# Side-chain changes in a minibinder against PqqD

The target was the bacterial pyrroloquinoline quinone biosynthesis peptide chaperone PqqD.

Target sequence: MSPASAAAVPRVAPKARLQWDDVRNRHVLLYPEGLVILNHTGAEILGVCDGVRSLAEIVATLEQRYGASGLEPDVCALLDGLAAKGLVLYGP

Starting binder sequence: MFFYMLIVFIMNEVRKRLGRKANKKRDEKVIKKAGSASSVAEAIRIMKKYLDEEEFEIAKSLLLQNV

All structures and binding outcomes here were computed, not measured in experiments.

## Step 1: binder Met1

Asparagine went in place of Met1, a loop residue that only grazed target Asp74. My read on the prediction: probably a large loss in affinity, so the starting design remained the incumbent. The variant had no reliable bound position, which methionine's slight contact did not explain.

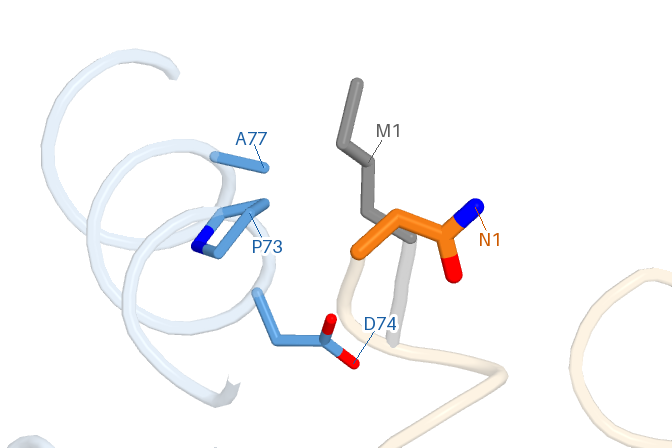
Asparagine (orange) in place of binder Met1 (gray), overlaid on the earlier pose, with target Pro73, Asp74 and Ala77 (blue). Each close-up shows one of several predicted models, with close polar atoms joined by dashes; the text counts only contacts that most of the models share.

## Step 2: binder Tyr4

Alanine went in place of Tyr4, a first-helix residue that hydrogen-bonded to the target's Ser69 backbone and lay against Gly70 and Leu71. Against the target, the alanine form was predicted to perform far worse than the incumbent, and was dropped. Its placement became uncertain, probably because a methyl group could not reach those partners.

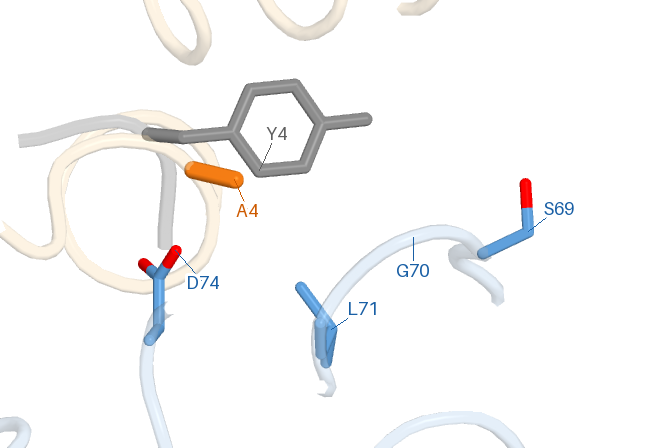
Alanine in place of binder Tyr4, with target Ser69, Gly70, Leu71 and Asp74.

## Step 3: binder Asn66

Leucine went in place of Asn66, in the fourth helix. The asparagine touched target Asn39, hydrogen-bonded to it through its own backbone, and also bonded to the target's His40 backbone. Carrying leucine, the binder formed a far weaker predicted interaction than the incumbent, which stayed. No dependable pose emerged, perhaps because leucine's side chain cannot hydrogen-bond.

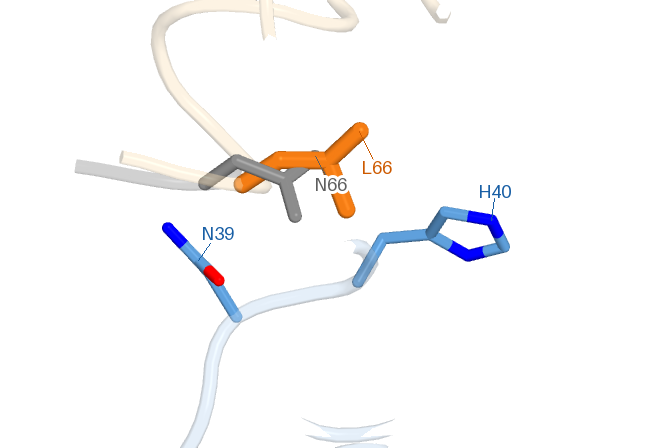
Leucine in place of binder Asn66, overlaid on the earlier pose, with target Asn39 and His40.

## Step 4: binder Met1

Tyrosine went in place of Met1, which brushed target Asp74. The variant's affinity was estimated to be close to the incumbent's, and methionine stayed. Tyrosine made no lasting contact, suggesting that this position did not need to touch the target.

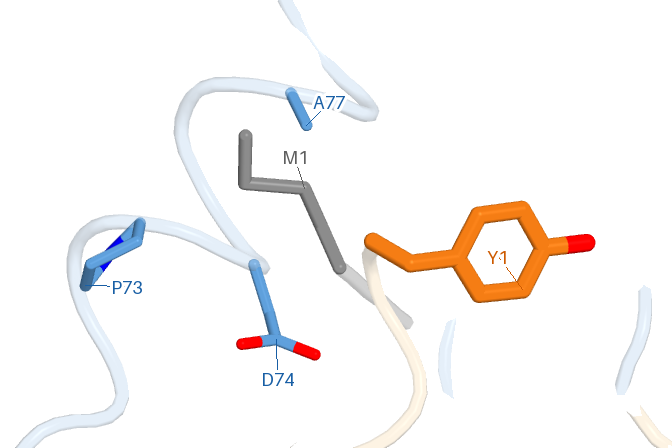
Tyrosine in place of binder Met1, with target Pro73, Asp74 and Ala77.

## Step 5: binder Phe2

Leucine went in place of Phe2, a loop residue resting on target Asp74. The modelled grip was no tighter or looser than before, so phenylalanine remained. Leucine touched target Asp74 and Leu78, apparently an adequate nonpolar substitute for the ring.

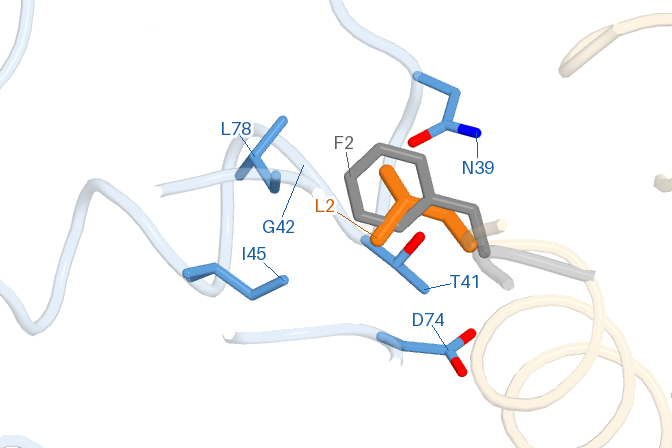
Leucine in place of binder Phe2, with target residues including Asp74 and Leu78.

## Step 6: binder Met1 and Met5

Leucine went in place of Met1, and glutamate in place of Met5. Met1 skimmed target Asp74, while first-helix Met5 nestled among target Thr41, Ile45, Leu62, Tyr66, Leu71 and Asp74, its backbone hydrogen-bonding to Asp74. Predicted effect on affinity: severely detrimental, and both were discarded. The binder lost any credible pose. Burying a charge in a largely hydrophobic pocket was the likely cause, though neither change was tested alone.

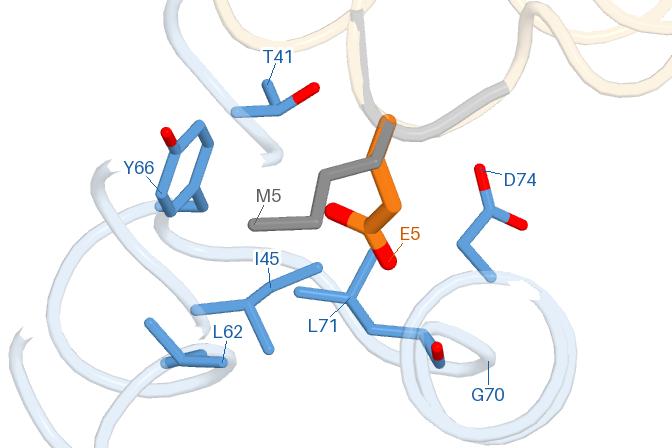
Glutamate in place of binder Met5, overlaid on the earlier pose, with target residues including Ile45, Leu62, Tyr66 and Leu71.

## Step 7: binder Met1 and Asn66

Asparagine went in place of Met1, beside target Asp74, and leucine in place of Asn66, which bonded to target Asn39 and His40. I read the prediction as a probable large loss in affinity, and the incumbent stood. The pair gave no reliable pose, just as each change had done separately.

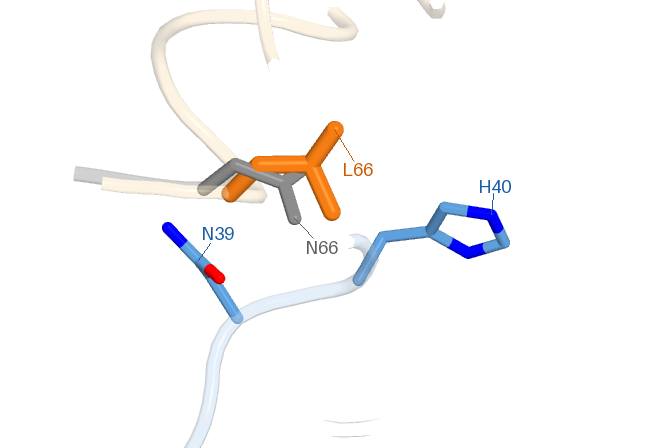
Leucine in place of binder Asn66, overlaid on the earlier pose, with target Asn39 and His40.

## Step 8: binder Leu6

Tyrosine went in place of Leu6, which leaned on target Thr41 from the first helix. This form was predicted to perform worse than the incumbent and was set aside. Tyrosine touched target Asn39 and Thr41. Elsewhere, the binder's Phe3 backbone bonded to target Asp74, and its Phe9 reached target Thr41. However, binder Tyr4 lost its bond to target Ser69, and binder Asn66 traded its original hydrogen bonds for a different one to target Asn39. The larger ring may have shifted the binder.

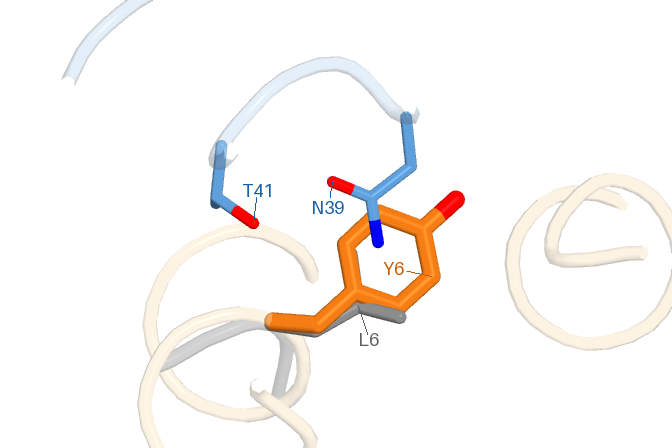
Tyrosine in place of binder Leu6, with target Asn39 and Thr41.

## Step 9: binder Asn66

Aspartate went in place of Asn66, the partner of target Asn39 and His40. With aspartate, the computed interaction was far weaker than the incumbent's, so asparagine stayed. The binder could not be placed with confidence. Aspartate has nearly asparagine's shape but is charged and lacks its side-chain hydrogen-bond donor. Together with the leucine result, this suggested that the neutral amide mattered.

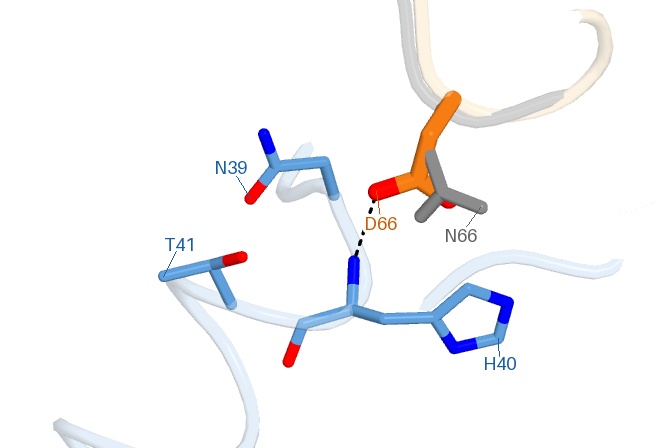
Aspartate in place of binder Asn66, with target Asn39, His40 and Thr41.

## Step 10: binder Phe9

Tryptophan went in place of Phe9, a first-helix residue lying against target His40 and Tyr66. Estimated affinity was close to that of the incumbent, which was retained. Tryptophan kept those contacts and hydrogen-bonded to target His40, while binder Asn66 lost its backbone bond to target Asn39. The gain and loss may have cancelled.

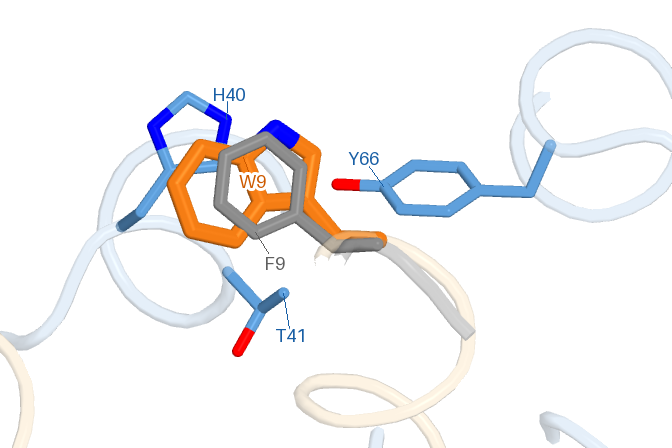
Tryptophan in place of binder Phe9, with target His40, Thr41 and Tyr66.

## Step 11: binder Phe9

Tyrosine went in place of Phe9, which touched target His40 and Tyr66. The predicted grip was tighter than before, and this variant became the incumbent. Tyrosine kept those neighbours and reached target Thr41, which binder Leu6 released. A hydroxyl may have suited this partly polar patch, although it made no new hydrogen bond to explain the gain.

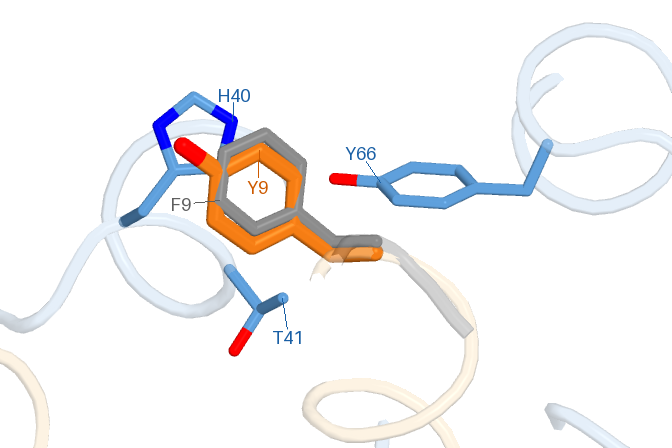
Tyrosine in place of binder Phe9, with target His40, Thr41 and Tyr66.

## Step 12: binder Tyr4

Lysine went in place of Tyr4, which bonded to the target's Ser69 backbone, covered Gly70 and Leu71, and now also bonded through its own backbone to target Asp74. Expected effect on affinity: beneficial, and lysine was carried forward. It kept all those contacts except Gly70, and binder Leu6 regained target Thr41. A long nonpolar stem with a hydrogen-bonding tip seemed sufficient, and the positive charge may have complemented the target's nearby Asp74.

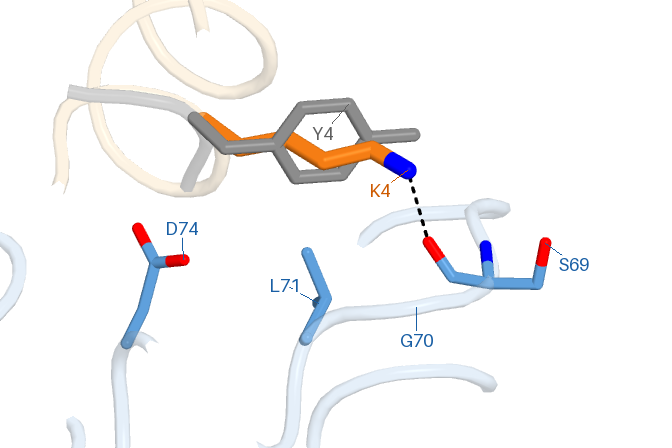
Lysine in place of binder Tyr4, with target Ser69, Gly70, Leu71 and Asp74.

## Step 13: binder Met5

Isoleucine went in place of Met5, which filled the target pocket around Ile45, Leu62, Tyr66 and Leu71. My read on the modelled result: probably a loss in affinity, so methionine stayed. Isoleucine kept the pocket contacts except target Leu62, plausibly beyond its shorter, branched reach. Binder Phe2 also left target Pro73, and binder Tyr9 took over from Leu6 in touching target Thr41.

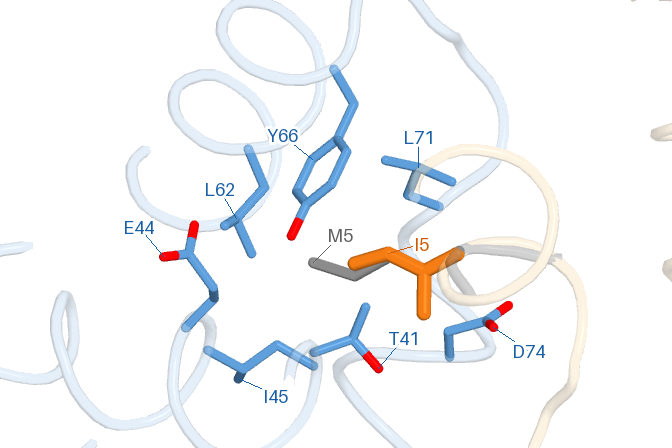
Isoleucine in place of binder Met5, with target residues including Ile45, Leu62, Tyr66 and Leu71.

## Step 14: binder Gln65

Glutamate went in place of Gln65, a fourth-helix residue in marginal contact with target Arg26. Against the target, this form was predicted to perform on a par with the incumbent and was not adopted. Its backbone hydrogen-bonded to target Arg26, a peripheral contact that apparently added little.

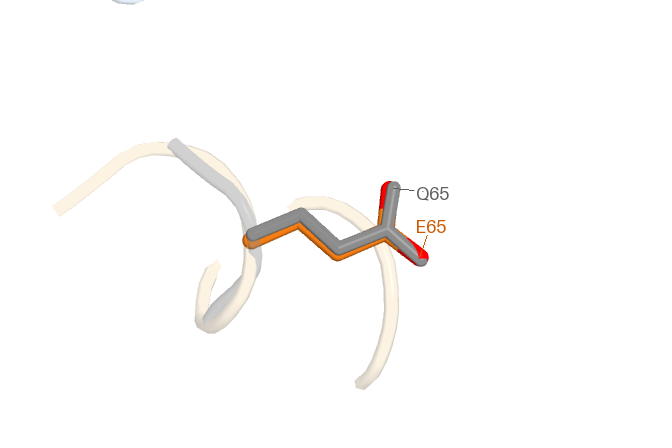
Glutamate in place of binder Gln65, with no target residue near enough to draw.

## Step 15: binder Lys4

Glycine went in place of Lys4, which engaged target Ser69, Leu71 and Asp74. Carrying glycine, the binder formed a far weaker modelled interaction than the incumbent, so lysine remained. Only the backbone bond to target Asp74 survived at this position. As with alanine, lost reach was the likely cause, and glycine may also have loosened the helix.

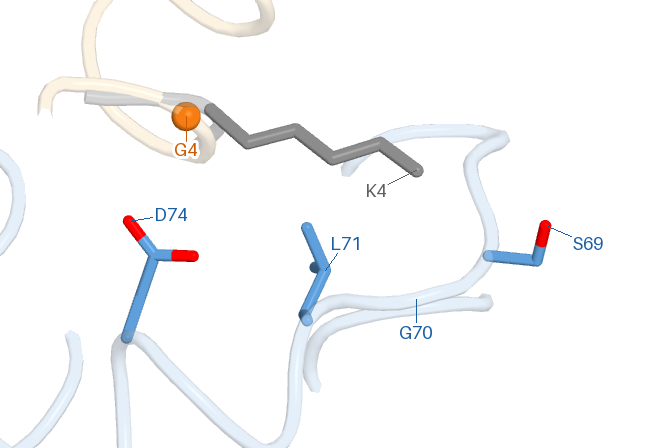
Glycine in place of binder Lys4, with target Ser69, Gly70, Leu71 and Asp74.

## Step 16: binder Phe2

Arginine went in place of Phe2, by now resting on target Pro73, Asp74 and Ala77. The variant's affinity was estimated to be near the incumbent's, and phenylalanine stayed. Arginine touched only target Pro73, suggesting that the ring's wider contact was dispensable.

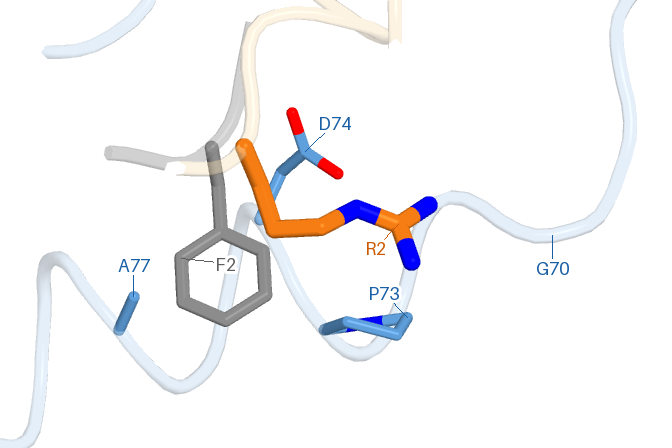
Arginine in place of binder Phe2, with target Gly70, Pro73, Asp74 and Ala77.

## Step 17: binder Met5 and Asn12

Phenylalanine went in place of Met5, the pocket residue, and glutamine in place of Asn12, which hydrogen-bonded from the first helix to the target's Tyr66 backbone. The computed grip was tighter than before, and both changes entered the incumbent. Phenylalanine kept all of methionine's contacts, including target Leu62. Glutamine kept the hydrogen bond and also lay against target Tyr66. Binder Tyr9 left that residue, and binder Leu6 left target Thr41. A fuller pocket, a longer amide side chain or both could have helped, but the step did not separate them.

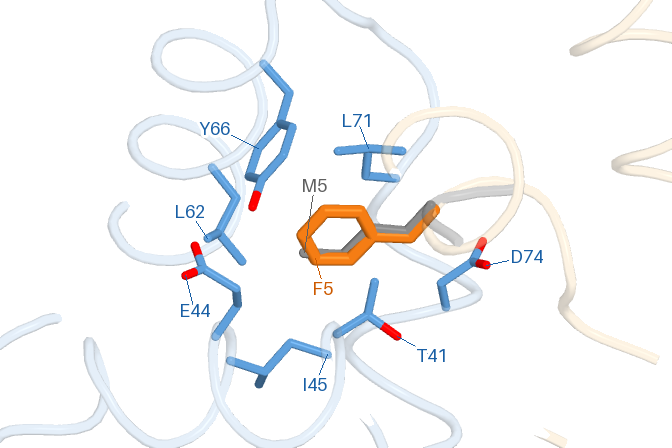
Phenylalanine in place of binder Met5, with target residues including Ile45, Leu62, Tyr66 and Leu71.

## Step 18: binder Phe2 and Asp52

Asparagine went in place of Phe2, which covered target Pro73, Asp74 and Ala77, and serine in place of Asp52, a loop residue without a steady target partner. Effect on affinity: none expected, and neither was kept. Asparagine touched only target Asp74 and serine found no partner, again suggesting a tolerant second position.

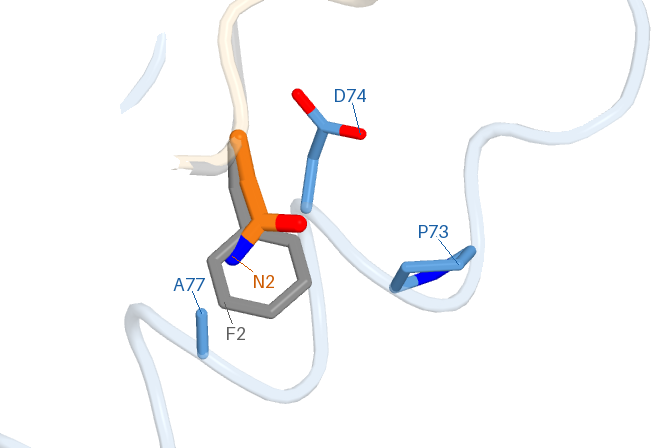
Asparagine in place of binder Phe2, with target Pro73, Asp74 and Ala77.

## Step 19: binder Lys48

Arginine went in place of Lys48, a third-helix residue with no persistent target contact. My read on the prediction: probably no real difference, so the incumbent stood. Arginine preserved the charge and likewise stayed clear of the target, which probably explained the tie. Binder Leu6 and Tyr9 regained target Thr41 and Tyr66, respectively, without evident benefit.

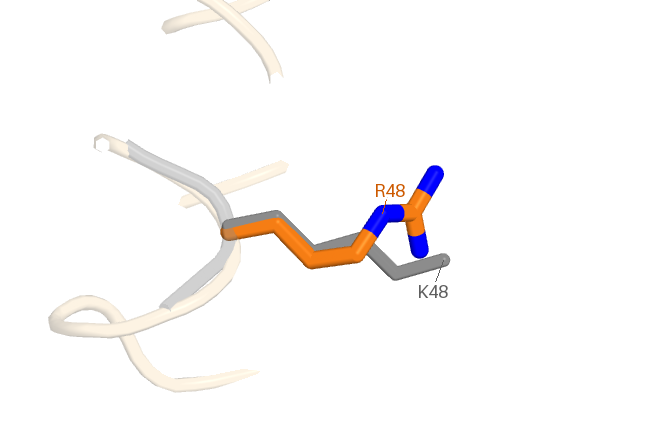
Arginine in place of binder Lys48, with no target residue near enough to draw.

## The final design

The best design came from step 17, with lysine in place of Tyr4, phenylalanine in place of Met5, tyrosine in place of Phe9 and glutamine in place of Asn12. It was predicted to bind far better than the start, with a confidently modelled interface.

Final binder sequence: MFFKFLIVYIMQEVRKRLGRKANKKRDEKVIKKAGSASSVAEAIRIMKKYLDEEEFEIAKSLLLQNV

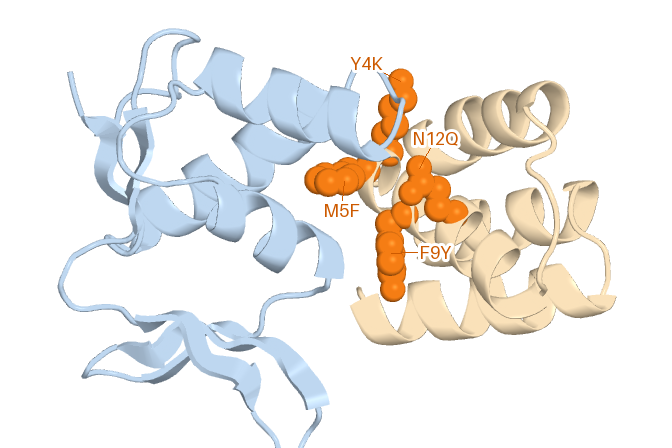
The whole final complex, with the target pale blue, the binder pale orange and the side chains that differ from the start as orange spheres.

## What this target wanted from a binder

The predictions favored an interface built on the binder's first helix. Position 5 called for a hydrophobic side chain that could pass between target Ile45, Tyr66 and Leu71 to reach Leu62, as methionine and phenylalanine did. Position 4 called for a long side chain that lay on target Leu71 and hydrogen-bonded to the Ser69 backbone, with lysine preferred to tyrosine.

Further along, binder Val8, never varied, supplied nonpolar contact with target Tyr66 and Ala68. Tyrosine was the best ring tried at position 9, beside target His40, and an amide at position 12 bonded to the target's Tyr66 backbone. In the fourth helix, binder Asn66 appeared to be a polar anchor on target Asn39 and His40. Binder position 2 tolerated varied chemistry, and changes at 48, 52 and 65 brought no predicted gain.

The predictions argued against alanine or glycine at binder position 4, isoleucine and probably a charge at 5, tyrosine at 6, and leucine or aspartate at 66. They also disfavored asparagine at position 1, for reasons the contacts did not reveal.